Substitutions in a minibinder against lipoate--protein ligase

The target is lipoate--protein ligase from Enterobacteriaceae.

Target sequence: MPNFAETFARQSSWEWNFGQAPAFSHLLDERFSWGGVELHFDVEKGHITRAQVFTDSLNPAPLEALAGRLQGCLYRADMLQQECEALLVDFPDQEKELRELSTWIAGAVR

Starting binder: SNEPNLLSYEMKERFKELQQLGQARYRELKAKGASERRIEQAEEYIRLVYRQYRAASKGLPTEELAREVARLMRLLAAQ

All structures and binding effects here are model predictions, so experiments could tell a different story.

Step 1 is Y50H+R54Y, in the binder's second helix. Y50 lies against target G36, F54, T55 and D56 and hydrogen-bonds to the V37 and E38 backbone, while binder R54 forms salt bridges with target D29 and E38. Set against the start, the variant's predicted binding is far inferior. H50 keeps those neighbours but loses the backbone bonds, and Y54 hardly reaches the acids. Lost charge pairing and a smaller, more polar ring at 50 may both hurt.

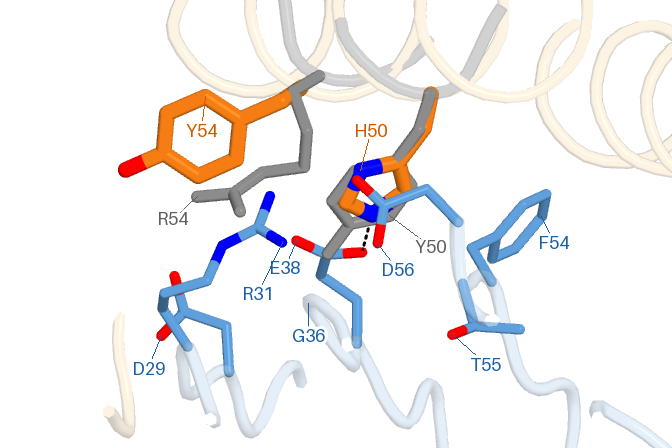
Y50H+R54Y near target D29, E38 and F54, with old side chains gray, new ones orange and target residues blue. These views use one predicted model apiece and draw its polar contacts as dashes; the discussion ignores those that don't recur across predictions.

Step 2 tries N5F+Y50V on the start. N5, in the binder's opening loop, rests on target L27, and Y50 covers the patch around target F54. With these swapped in, the binder is predicted to end up much weaker. F5 moves to target F24 and H40, and V50 retains only target D56. Valine is probably too short for this site, although F5 could share the blame.

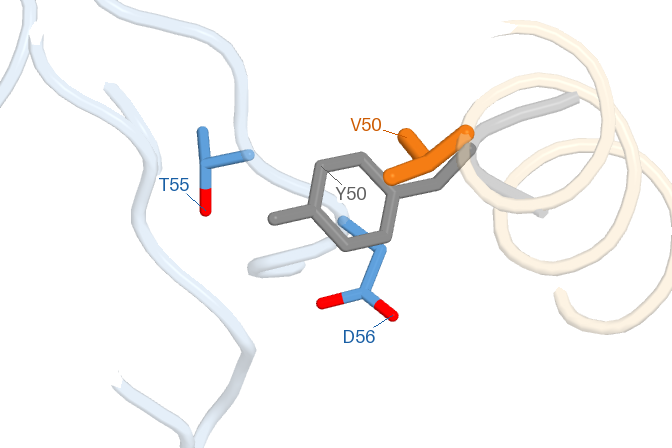
Y50V by target T55 and D56, with the old binder overlaid on the new pose.

Step 3, N2H+E3M, changes loop residues that only brush target L27 and, for N2, F24. In the model, the variant looks neither better nor worse than the start. Both replacements still just graze the surface around target L27, which likely leaves their chemistry little to act on. The start remains the best design so far.

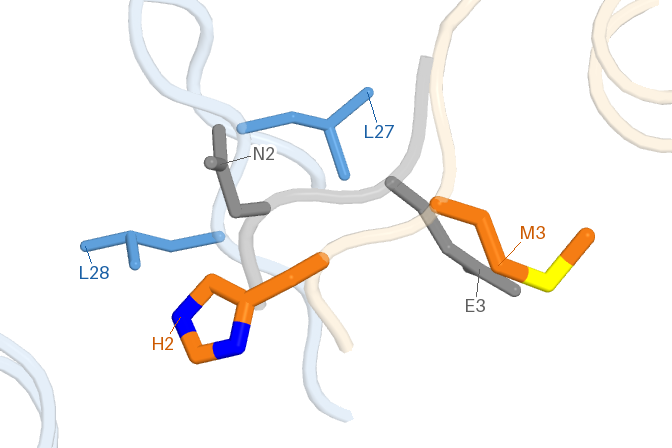
N2H+E3M by target L27 and L28, with the old binder overlaid on the new pose.

Step 4 is Y26H+R54K. Y26, in the binder's first helix, leans on target L58, and R54 pairs with target D29 and E38. The variant is computed to bind more strongly than the start, so both substitutions are carried forward. H26 and K54 keep the same partners, while a shift in pose brings binder I46 onto target L58 and takes binder K12 off target H40 and F54. Lysine preserves the positive charge that tyrosine lacked, but the gain cannot be assigned to either substitution alone.

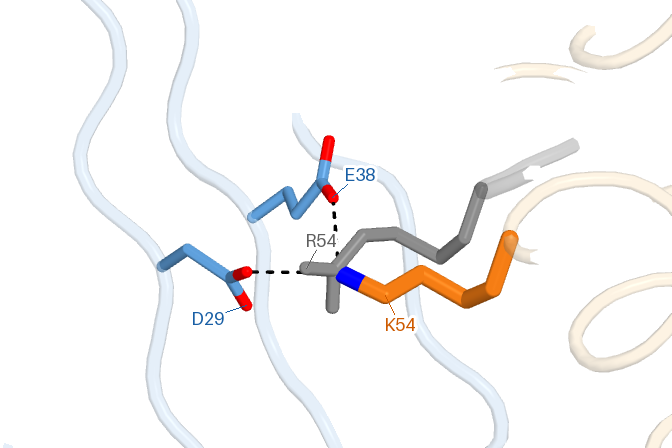
R54K beside target D29 and E38.

Step 5 is E13Q+I46A. Binder E13, in the first helix, has a salt bridge to target R50 and a hydrogen bond to Q52; binder I46, in the second, sits against target D56 and L58. Predicted engagement wanes relative to the best design so far. Q13 keeps the hydrogen bond without the salt bridge, and A46 meets the same residues with a much smaller side chain. Either the lost charge or the thinner packing could be responsible.

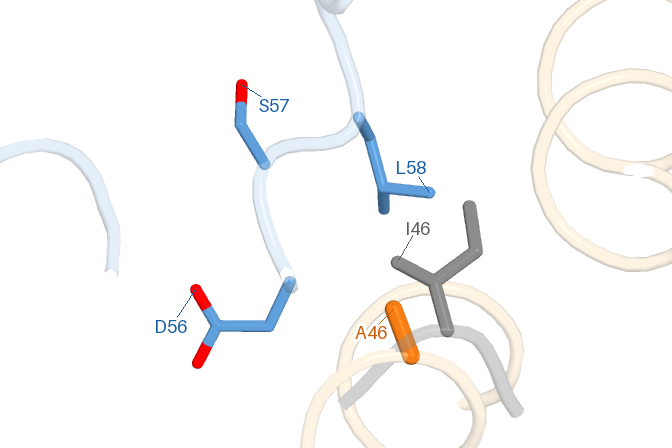
I46A beside target D56, S57 and L58.

Step 6, E13S, alters only the glutamate that reaches target R50 and Q52. Here the binder is expected to bind about as well as before, and E13 stays. Serine makes no lasting contact, so those polar links seem dispensable. That points to I46A as the likelier cost in step 5.

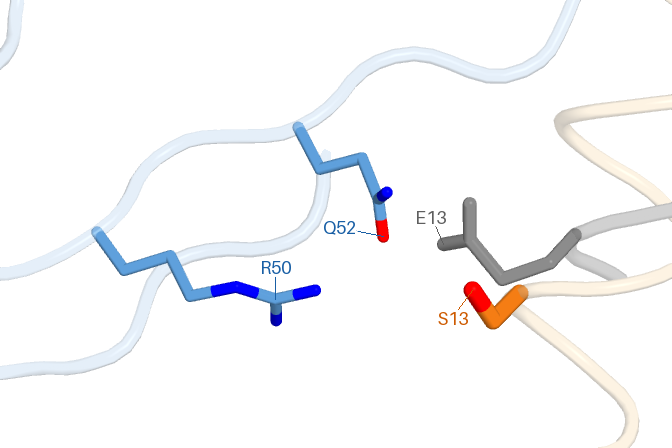
E13S beside target R50 and Q52.

Step 7 is Y9P+Y53F. Binder Y9, early in the first helix, rests on target R50; binder Y53, in the second, lies on target E38 and F54 and hydrogen-bonds to E38 and H40. Compared with the best design so far, modelled binding is superior, and both are kept. P9 has no steady partner, F53 retains the packing, and binder K12 returns to target H40 and F54. Removing the hydroxyl may free H40 for K12, though the proline could also contribute.

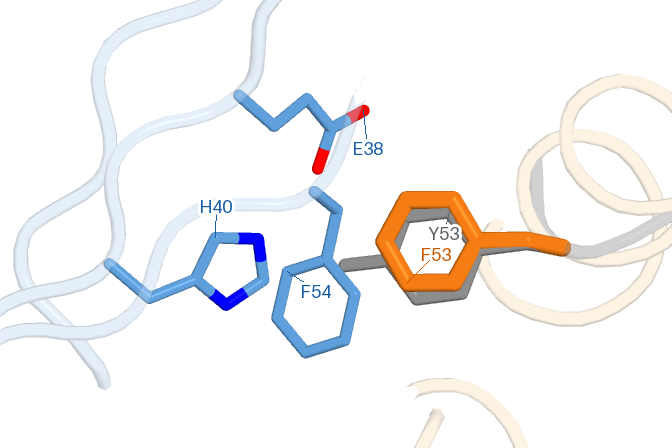
Y53F by target E38, H40 and F54, with the old binder overlaid on the new pose.

Step 8, Q23L+H26L, replaces first-helix residues touching target P60 and L58, respectively. Put in both leucines and the prediction is a weaker binder. L23 contacts both target residues, but L26 only skims L58, and binder F53 slips off target E38. A flat ring at 26 may fit better than a branched chain, but the two substitutions are not tested separately.

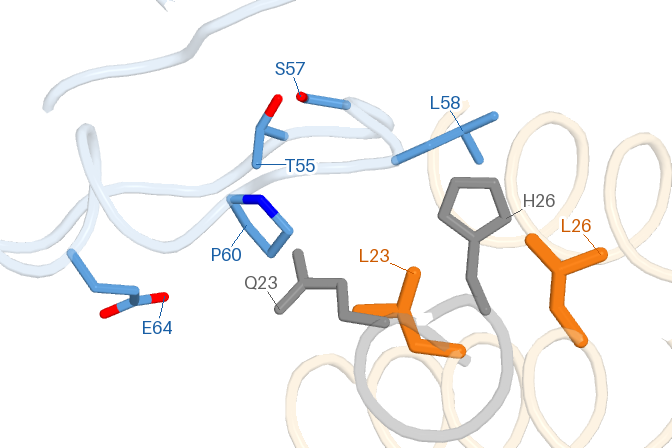
Q23L+H26L near target L58, P60 and E64.

Step 9 is E63D, at a third-helix position with no stable target contact. As modelled, it looks no better or worse than the best design so far and is not kept. D63 also has no partner on the target, so shortening the acid probably matters little.

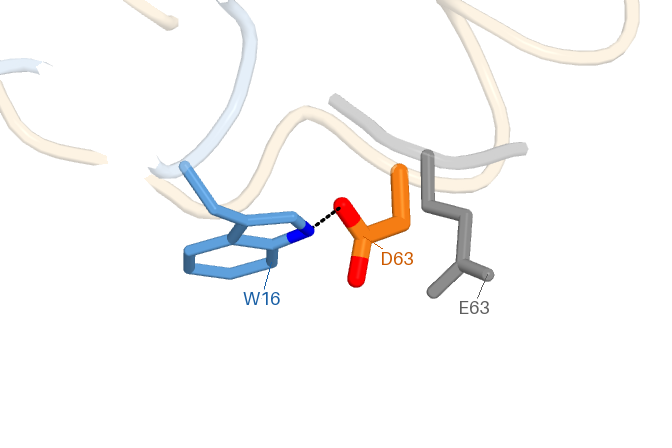
E63D, shown with target W16.

Step 10 is R47E+F53Y, in the second helix. R47 grazes target D56, and F53 lies on target E38 and F54. This variant is predicted to bind less strongly than the best design so far. Y53 hydrogen-bonds to target E38 and H40 again, binder K12 loses H40 and F54, and binder H26 leaves target L58. The K12 change mirrors step 7 and suggests the hydroxyl is unhelpful, although placing E47 near the acidic target D56 could also cost something.

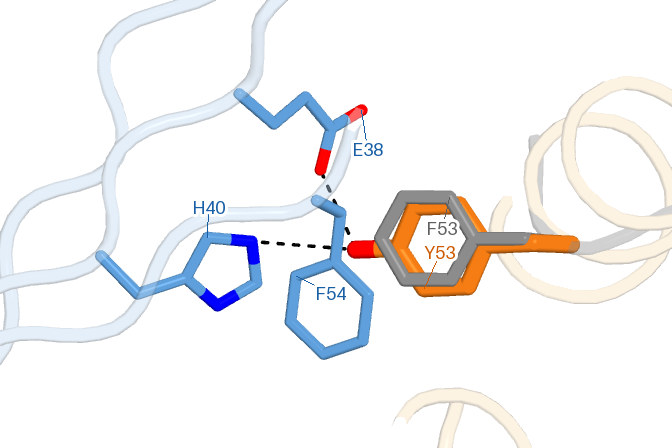
F53Y beside target E38, H40 and F54.

Step 11 is F15M+I46H. F15, in the first helix, lightly touches target F54, and I46 sits on target D56 and L58. Computed engagement falls sharply. The binder cannot be placed reliably, so there are no new contacts to interpret. A polar ring may be a poor replacement for isoleucine, consistent with step 5, but F15M may matter too.

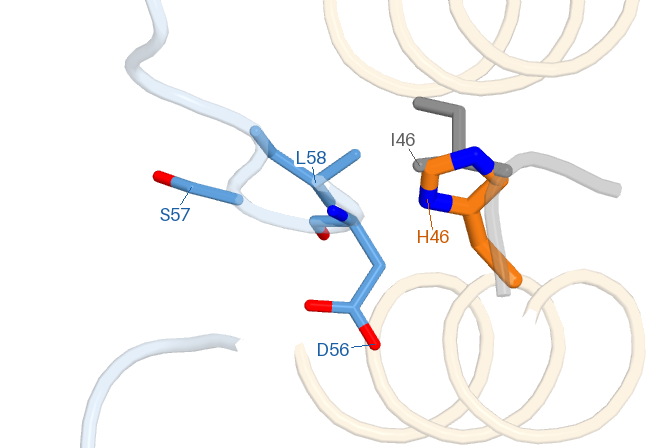
I46H, shown with target D56, S57 and L58.

Step 12, E10I, changes a first-helix residue with no regular partner on the target. Predicted binding ends up about where it was, so E10 stays. The pose shifts, but I10 finds no lasting contact either, and presumably has nothing to bury its hydrophobic surface against.

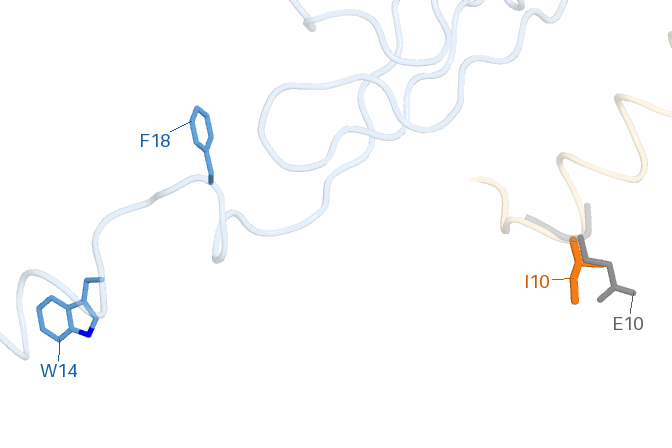
E10I, shown with target W14 and F18.

Step 13 is M11F+M73F. M11, in the first helix, brushes target F18, and M73, in the third, nestles against target T7 and F8. Next to the best design so far, predicted binding is inferior. Neither phenylalanine holds a target contact in the shifted pose. Rigid rings may not fit where flexible methionines do, though which position matters is unresolved.

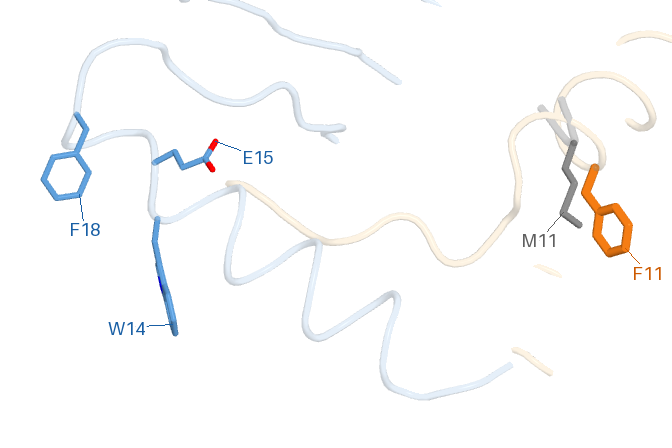
M11F, shown with target W14, E15 and F18.

Step 14 is N5V+K12R. Binder N5 now skims target A23, L27, E38 and H40, while K12, in the first helix, lies along target H40 and F54 and hydrogen-bonds to H40. With both swapped in, the design is expected to bind much like the best so far, and neither is kept. V5 loses touch with the target, and R12 keeps the packing without the hydrogen bond. Either long, basic side chain seems adequate at 12.

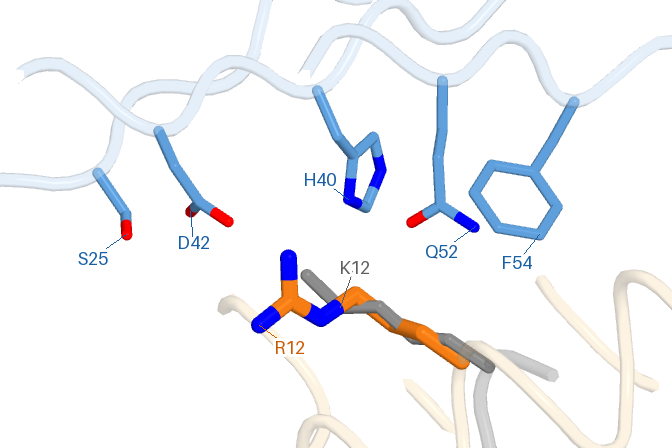
K12R near target H40, D42, Q52 and F54.

Step 15, S57R, changes a second-helix serine that has no consistent target contact. In the prediction, this looks like a better binder than the best design so far, and it is carried forward. R57 stretches across target L27 and E38 and forms salt bridges with D29 and E38. Its reach and positive charge likely explain the gain, as it joins binder K54 at that acidic patch. Binder K12 loses its hydrogen bond to target H40, so that bond appears optional.

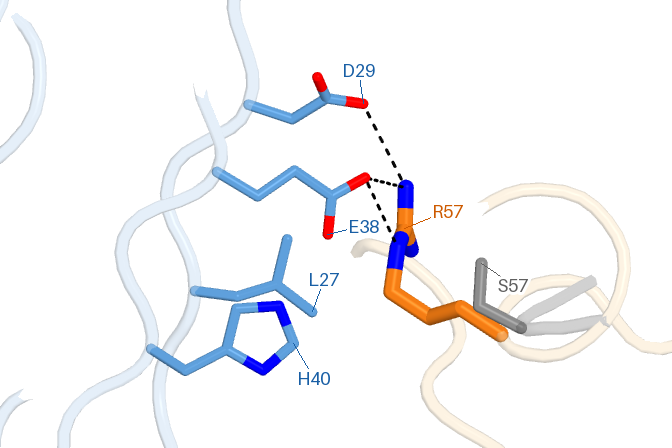
S57R beside target L27, D29, E38 and H40.

Step 16 is E43Q+F53V, in the second helix. E43 touches target L58, and F53 now covers target E38, H40 and F54. Modelled engagement persists essentially unchanged, and the pair is not adopted. Q43 still meets L58, while V53 keeps only F54. The charge at 43 seems unnecessary, and a smaller nonpolar residue at 53 may suffice, at least with R57 present.

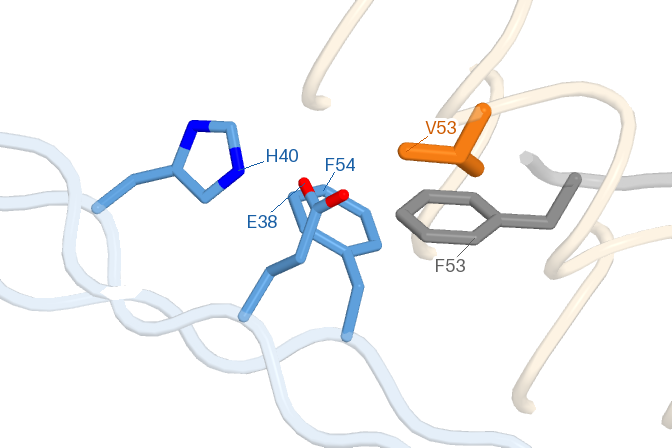
F53V beside target E38, H40 and F54.

Step 17 is Y50M. The tyrosine sits against target G36, F54, T55 and D56 and hydrogen-bonds to the V37 backbone. With methionine, the binder is predicted to bind about as well as before, and Y50 stays. M50 loses the hydrogen bond and G36 but still spans F54, T55 and D56. Taken with the valine and histidine variants, which had other changes, this suggests the site mainly needs nonpolar bulk with enough reach.

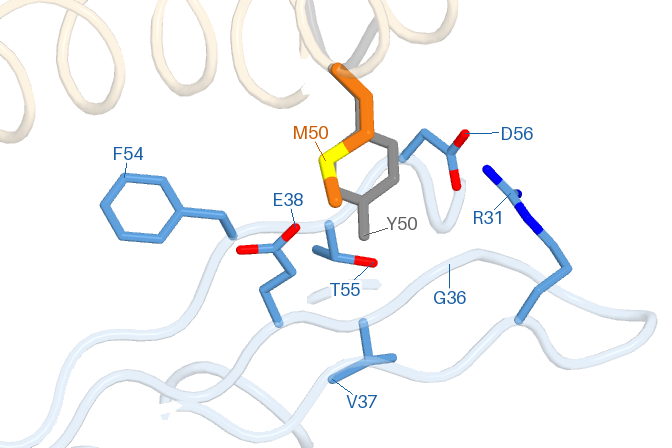
Y50M near target V37, F54, T55 and D56.

Step 18 is K12R+Y50F. Binder K12 lies on target H40 and F54 and now hydrogen-bonds to Q52, while Y50 occupies its usual patch, bonded to target V37. Set against the best design so far, computed binding is practically indistinguishable, and neither is kept. F50 preserves the packing and adds target E38, again suggesting the hydroxyl is optional. R12 gains a salt bridge to target D42 but approaches the positive target R50, effects that may cancel.

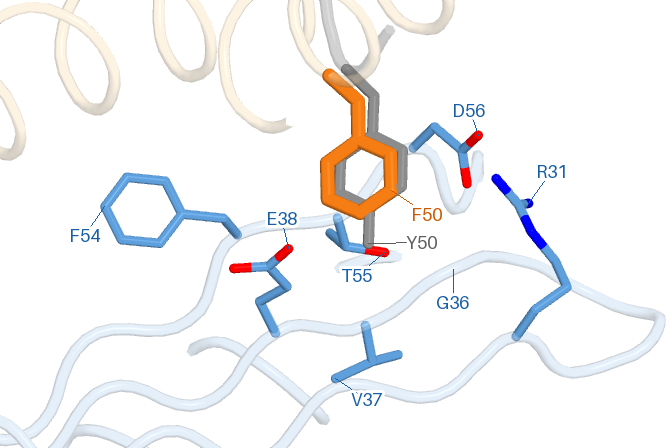
Y50F near target G36, E38, F54, T55 and D56.

The best design overall comes from step 15 and carries Y9P+Y26H+Y53F+R54K+S57R. It is predicted to bind far better than the start, with a confidently modelled interface.

Final binder: SNEPNLLSPEMKERFKELQQLGQARHRELKAKGASERRIEQAEEYIRLVYRQFKAARKGLPTEELAREVARLMRLLAAQ

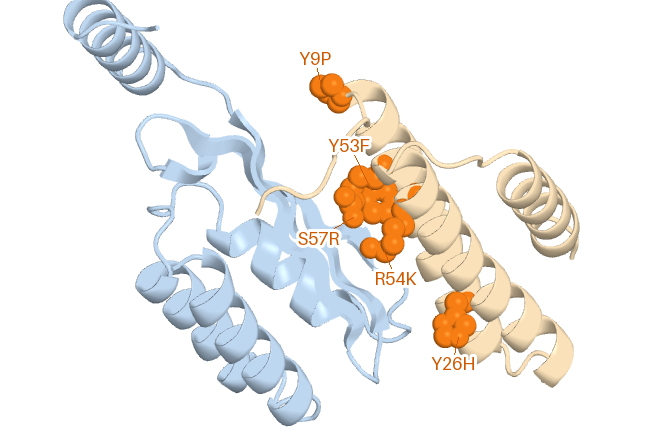
The whole final complex, with the target pale blue, the binder pale orange and side chains that differ from the start as orange spheres.

For this target, the predictions favor a nonpolar centre on the binder's second helix, facing target F54 through L58. Binder position 50 suits a large residue such as tyrosine, phenylalanine or methionine, 53 suits phenylalanine or valine, and 46 does best as isoleucine. Alongside, they favor positive charge at binder 54 and 57, facing target D29 and E38; arginine at 57 is the only gain traced to a single substitution. On the first helix, they favor lysine or arginine at 12 over target H40 and F54, and histidine at 26 against target L58. Binder K16 and Q19 hydrogen-bond to the backbone of target V53 and T55, but are never varied.

The predictions argue against valine or histidine at binder 50, alanine or histidine at 46, tyrosine at 53 or 54, leucines at 23 and 26, and phenylalanines at 11 and 73, though each warning rests on paired substitutions. Overall, they reward nonpolar coverage and charge matching at the acidic patch more than additional hydrogen bonds.